# Designing a minibinder for a PepSY-like domain

The target was a beta-lactamase-inhibitor-like, PepSY-like domain-containing protein from Bacteroidota, possibly represented here by just one domain. The site lay mostly on its beta strands and adjoining loops, where acidic residues mingled with aromatic and aliphatic ones.

Target sequence: MKTEKIKIIPTEGCSLIMFGASDTDVLNAIGEPDDRESIEEDEEDYNSEIWYYDDYGITLFLDEMDDEGLLVSGIELENENCELEGVSVIGKSIDEIKKIAVKANYGELDEEKEEWGEYRLSYEDKIIDFYFDENKKLISISIGME

Starting minibinder, 72 residues: EKAKEAIEKREARLEKAISAAESFKKQRKKEKEEDGHDSFTSFREVRAVAFLFRRKLRLQSGLIEFLAEESQ

Structure prediction before any mutation:
Amino acid sequence: MKTEKIKIIPTEGCSLIMFGASDTDVLNAIGEPDDRESIEEDEEDYNSEIWYYDDYGITLFLDEMDDEGLLVSGIELENENCELEGVSVIGKSIDEIKKIAVKANYGELDEEKEEWGEYRLSYEDKIIDFYFDENKKLISISIGME
Amino acid sequence: EKAKEAIEKREARLEKAISAAESFKKQRKKEKEEDGHDSFTSFREVRAVAFLFRRKLRLQSGLIEFLAEESQ
């Protein structure tokens, strides 16, 4: 993975890519994804794409927005050099993450052990999800646009 | 009524996305065993699909709450 620090900014994006960036902006900033998925919806729903970047340890969510095309609306970070609230968070315990969330006022928590075995903390007010492995160590953070 | 149906439809899609992600997990394990390479991205794709549909569901629920408040 890339070793440069990546600042996570809930509801705004990250230091590499901010929410509202176009697909062209993403390509200019960090290049082609290693893989893509297209999620096509019925006419009442908007289409989305998921772009995977292995070297950056990130995943981008792009939504079709009215007359603006594909815009970044979500980011998942697995890169151990990412920071949240000034702290390197990958590998921290569930309790350590909860303390950070309380200090930063992330609001109501929804938590669940997912069917695939990972543990999830979701804070709806800040649109941020934390995923923990079987050893209950943080492996992934996902953030979304308001 | 229409908004309520949309919420139920998205919940069903979330369940399908989770099932598809579990199928991806099984397929990747099979490829690893046949190939001897660990080519799987663990649960990365499962998380991505689950997050996307949870967010879509959240946005739609917000619209329903907004419409309900205006009707009062």

Every structure was modelled, and whether a substitution strengthened, weakened or preserved binding was computed rather than measured. All substitutions were in the binder, and each mutant was built from and compared with the best design so far, called the reference. The first reference, the starting design, had no reliable placement on the target.

1. Predicted affinity following R47→Y and Q60→Y turned out lower. Both put aromatic rings into helix 2, one at the cost of a positive charge. Neither design could be placed reliably, so no contacts explained the drop, and the starting design remained the reference.

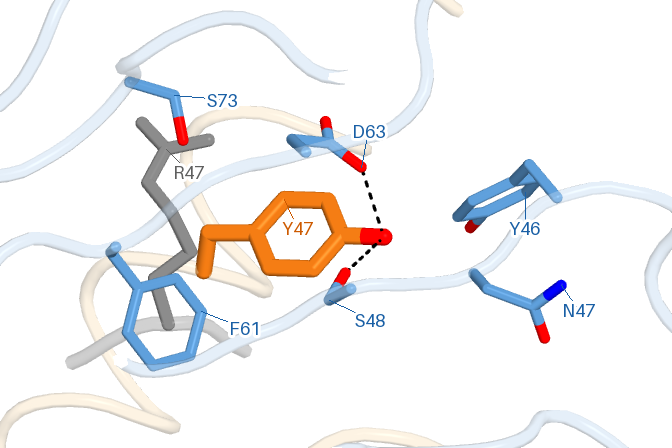
R47→Y near target F61, D63 and S73, with the old binder laid onto the new pose, the old side chain gray, the new one orange and target residues blue. These views use one predicted model apiece and draw its polar contacts as dashes; a bond that most other predictions lack is treated as absent in the text.

2. For K29→M, the affinity prediction went up. The binder now had a credible position on the target, yet the methionine that replaced lysine in helix 1 made no consistent contact with it, leaving the gain unexplained. This mutant became the reference.

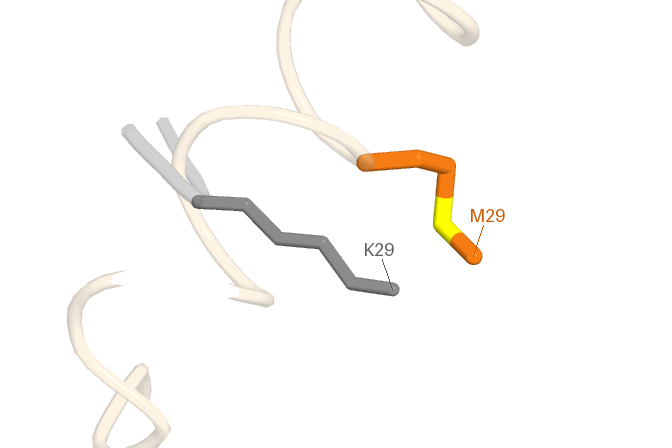
K29→M, with the old binder laid onto the new pose and no target residue close enough to draw.

3. After R44→V and R54→N, the binder was predicted to bind far more loosely. In helix 2, R44 had rested on target Y52, formed salt bridges with D54 and E78, and hydrogen-bonded to T59 and the I58 backbone. Binder R54 had paired with target D129. Losing two positive charges facing acidic residues was probably costly, and the mutant had no dependable pose.

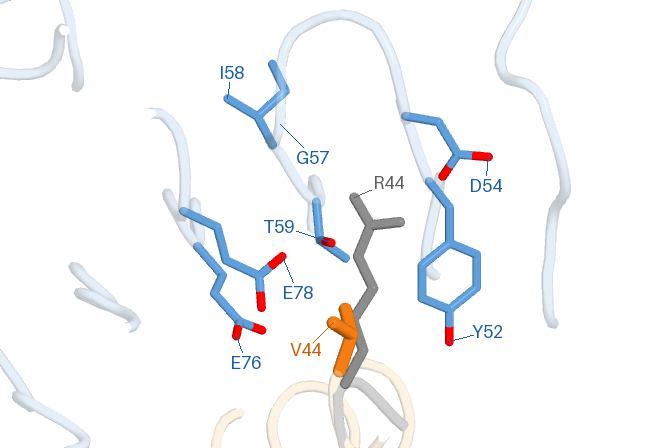
R44→V beside target Y52, D54, T59 and E78.

4. F43→L with L52→Y was predicted to disfavor complex formation. In helix 2, F43 had lain against target W116 and E118, and binder L52 against target F61. The mutant could not be docked convincingly. Removing one ring may have cost packing, or adding the other may have caused crowding.

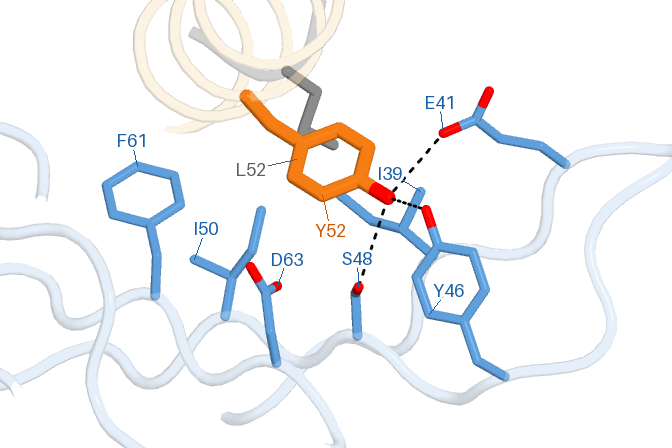
L52→Y near target I50, F61 and D63.

5. Modelled affinity following S19→P came out lower. This helix 1 serine had hydrogen-bonded to target E41 and touched target Y46. Proline has no hydroxyl and disrupts helices, either of which could explain why the binder's placement became uncertain.

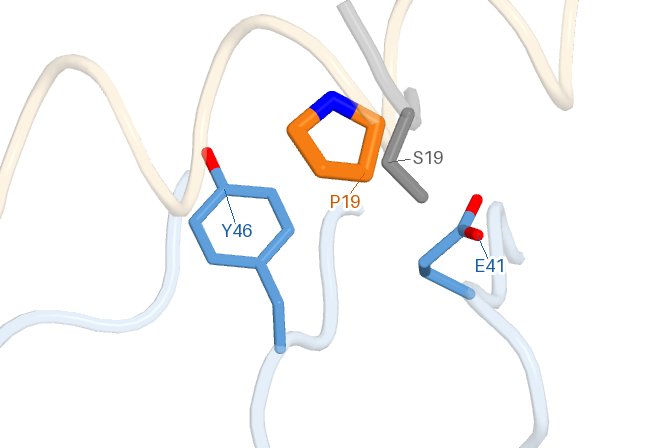
S19→P beside target E41 and Y46.

6. With K16→L and R44→F, the affinity prediction fell sharply. In helix 1, K16 had touched target Y46 and hydrogen-bonded to the target's E64 backbone, while binder R44 had held its salt bridges to target D54 and E78. Hydrophobic side chains cannot supply those polar bonds, a plausible reason that no reliable pose emerged.

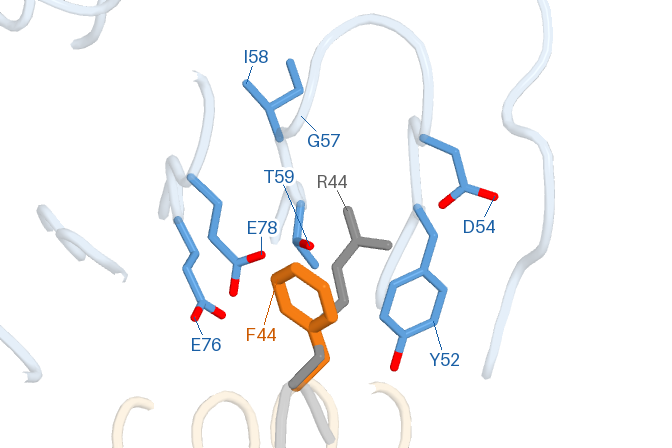
R44→F beside target Y52, D54, T59 and E78.

7. After A20→V and A48→V, the binder was expected to bind far more tightly. In helix 1, A20 had only grazed target I39, whereas valine packed against target I39 and S48. In helix 2, V48 kept alanine's contact with target F61 and added I50. Binder K16 also gained a salt bridge to target E41 and a hydrogen bond to target S48. The larger side chains probably filled gaps over a hydrophobic patch, though their contributions could not be separated. Both were carried into the new reference.

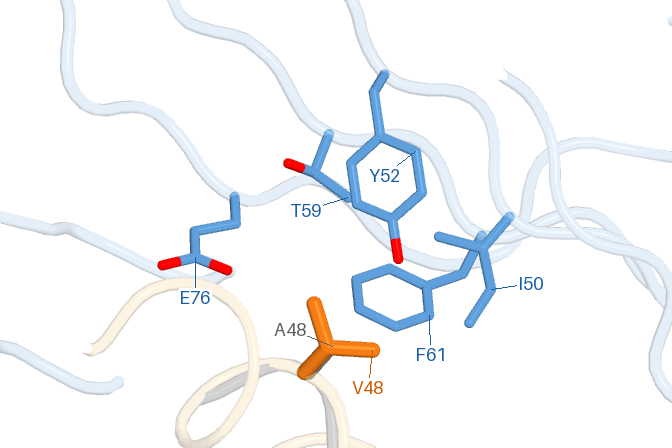
A48→V among target I50, Y52, T59 and F61.

8. K16→Q with R54→S was predicted to disfavor the complex strongly. Binder K16 had been salt-bridged to target E41 and hydrogen-bonded to target S48 and the N47 and E64 backbones. Binder R54 had paired with target D110, E124 and D129. The mutant had no trustworthy placement, suggesting that shorter, neutral side chains could not sustain one or both networks.

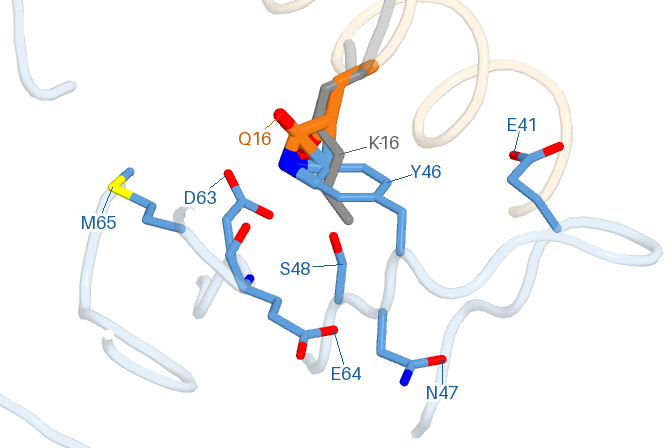
K16→Q among target E41, N47, S48, E64 and M65.

9. Computed affinity following F24→Y and V46→L turned out higher. In helix 1, tyrosine kept the ring's packing against target E37, I39 and I50 and added a hydrogen bond to E37. In helix 2, leucine touched target W116, as valine had. The new bond or a snugger leucine may have outweighed three hydrogen bonds lost by binder R28, R47 and R54. This mutant became the reference.

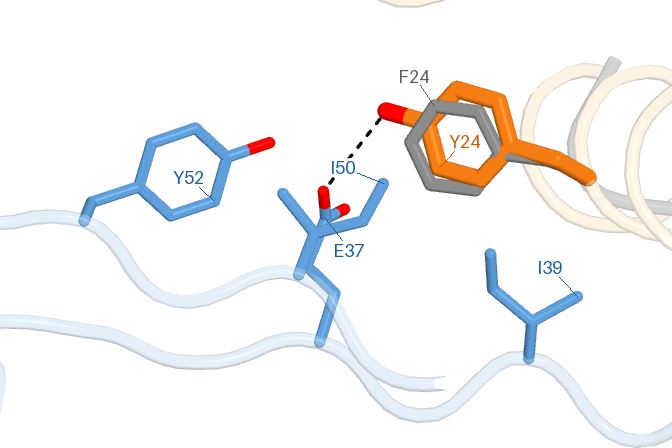
F24→Y beside target E37, I39, I50 and Y52.

10. For R13→K with K32→L, both in helix 1, the affinity prediction went down. Lysine at position 13 still touched target M65 but lacked arginine's hydrogen bond to the target's E146 backbone, perhaps for want of reach. Binder R58 also lost its salt bridge to target D129, while binder R54 gained one. Position 32 made no lasting contact in either form, though an indirect effect remained possible.

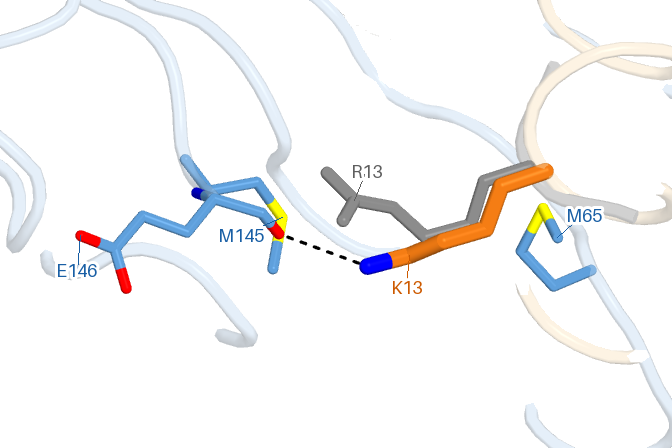
R13→K near target M65, M145 and E146.

11. After F51→V and L52→E, the binder was predicted to bind much more loosely. In helix 2, F51 had spread across target F61, G74, S142 and G144, and its neighbor L52 had also met F61. Glycines leave room for a broad ring that valine probably could not replace, and glutamate brought a charge to a hydrophobic contact. Either could account for the loss of a reliable pose.

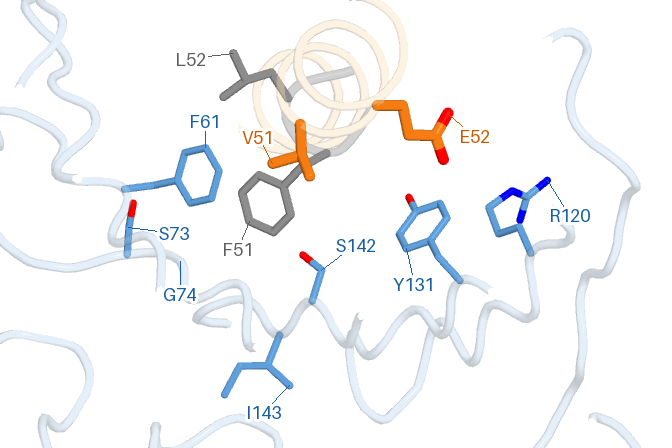
F51→V and L52→E near target F61, G74 and S142.

12. R10→K was predicted to leave complex formation about the same. Neither side chain engaged the target consistently from this helix 1 position, and the charge was conserved. Binder R13 gained a hydrogen bond to the target's M145 backbone without evident benefit, and the reference stood.

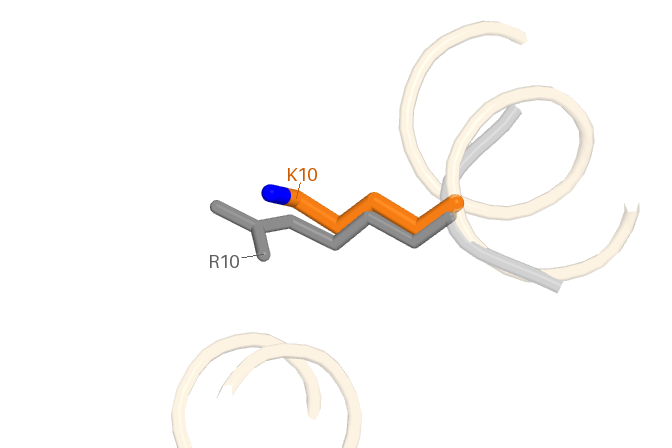
R10→K, with no target residue close enough to draw.

13. Predicted affinity following K16→V and E34→A came out lower. Valine at position 16 touched only target Y46, giving up lysine's salt bridge to target E41, its hydrogen bonds and its packing against D63 and M65. Position 34, also in helix 1, had no regular contact before or after, so the lysine was the likelier cause.

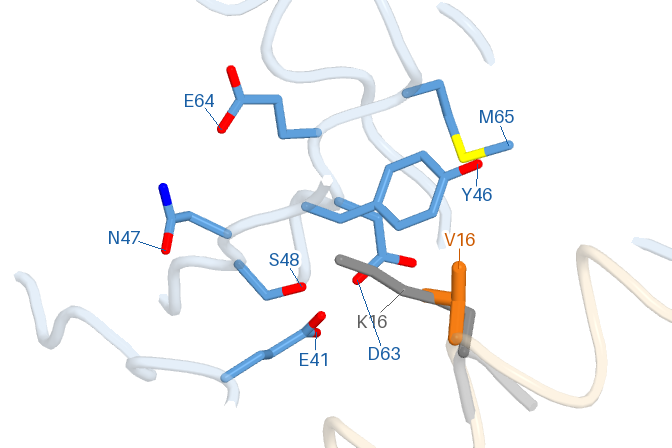
K16→V among target E41, Y46, S48, D63 and M65.

14. With L14→T and E22→Q, the affinity prediction stayed roughly flat. Neither helix 1 position held onto the target before or after, which probably explained their tolerance. Contacts shifted around binder F51, R54 and R58 with little net effect, and the substitutions were not kept.

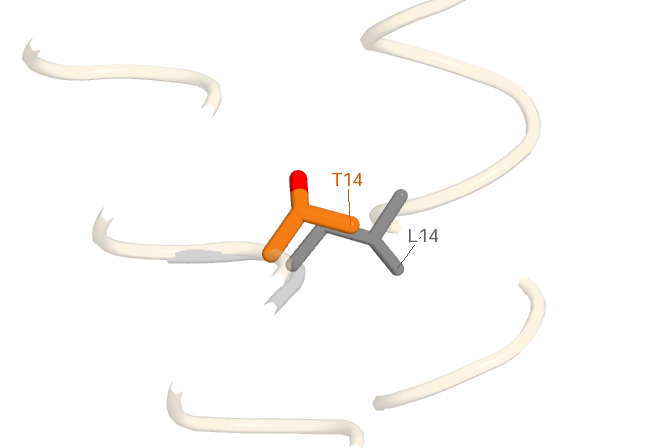
L14→T, with no target residue near enough to show.

15. After R54→G alone, the binder was expected to bind far more loosely. The arginine had formed salt bridges with target D110 and E124, despite lying against the target's like-charged R120. Glycine made no lasting contact, and binder K16 and Y24 lost some packing too. The missing salt bridges probably mattered, although glycine may also have loosened helix 2.

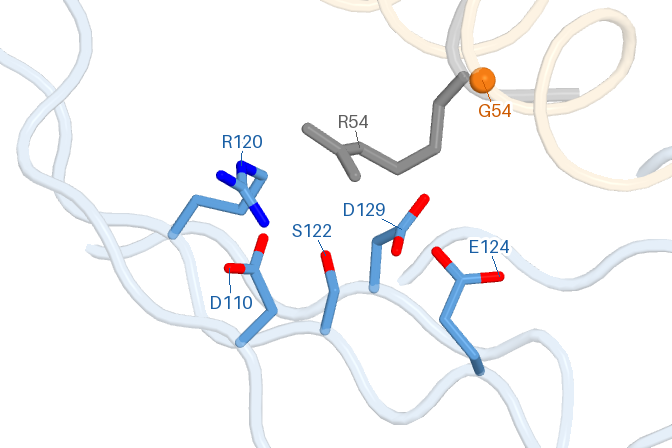
R54→G near target D110, R120, E124 and D129.

16. R13→K with K16→V was predicted to disfavor the complex strongly. Binder position 13 lost its packing against target M65 and its backbone hydrogen bond to target E146, which it now only brushed. Valine again traded the K16 network for a contact with target Y46. Each substitution had appeared in a milder loss, in mutants 10 and 13, so their costs may have accumulated.

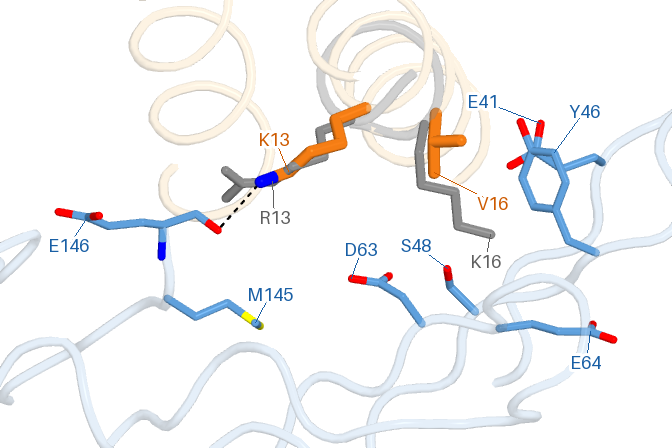
K16→V and R13→K near target E41, Y46, E64 and E146.

17. Modelled affinity following L14→T and F43→K turned out essentially unchanged. Position 14 again made no consistent contact. Lysine at position 43 preserved the packing against target W116 and E118, presumably through its long carbon chain, and added a salt bridge to target E134. Binder R58 lost both its salt bridges, perhaps offsetting gains here and at R54. The reference was retained.

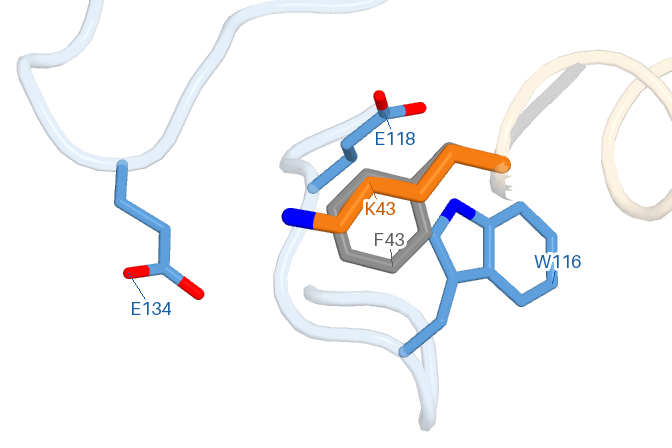
F43→K beside target W116, E118 and E134.

18. For Q27→E, the affinity prediction dropped steeply. This helix 1 glutamine had hydrogen-bonded to the backbone of target S38 and E40, whereas glutamate made no stable contact. Though similar in size, glutamate lacks the amide's hydrogen bond donor and was probably repelled by this acidic stretch. Binder K16 and S19 also lost contacts with target E41.

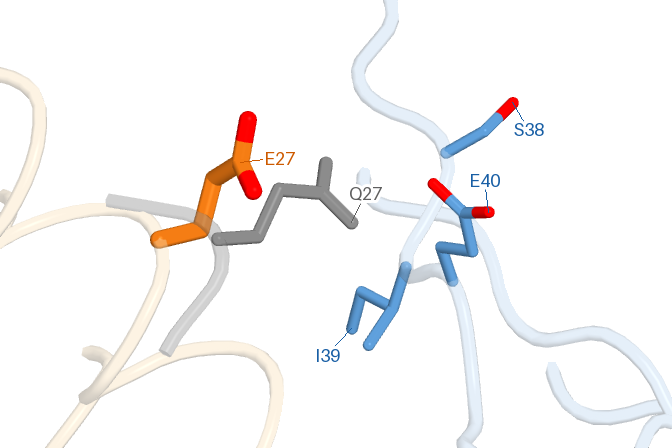
Q27→E beside target S38, I39 and E40.

The best design overall was mutant 9, carrying A20→V, F24→Y, K29→M, V46→L and A48→V. It had a confidently modelled interface and was predicted to bind far better than the starting design.

Final sequence: EKAKEAIEKREARLEKAISVAESYKKQRMKEKEEDGHDSFTSFRELRVVAFLFRRKLRLQSGLIEFLAEESQ

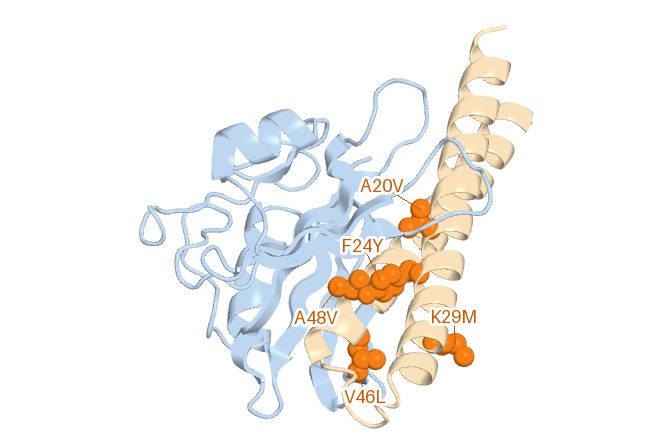
The final complex, with the target pale blue, the binder pale orange and side chains that differ from the start as orange spheres.

The predictions favored a hydrophobic center surrounded by positive charges and hydrogen bond donors. At the center, binder V20 and Y24 covered target I39, with Y24 also reaching I50 and E37, while binder V48, F51 and L52 gathered around target F61. Valines at 20 and 48 were preferred to alanines, and tyrosine at 24 with leucine at 46 added a further gain, although each pair was only tested together.

Around that center, the predictions favored arginine at binder position 54, facing target D110 and E124, and a neutral amide at binder position 27, both supported by single substitutions. Paired substitutions also pointed to lysine at 16 and arginines at 13 and 44. Position 43 accepted phenylalanine or lysine, and positions 10, 14 and 22 tolerated the substitutions tried. Methionine was preferred at 29 for reasons the contacts did not reveal. The models argued against shortening or neutralizing the basic anchors, shrinking or charging the hydrophobic center, putting proline or glycine at helical contact positions, and placing a negative charge beside the target's acidic stretch from E37 to E41.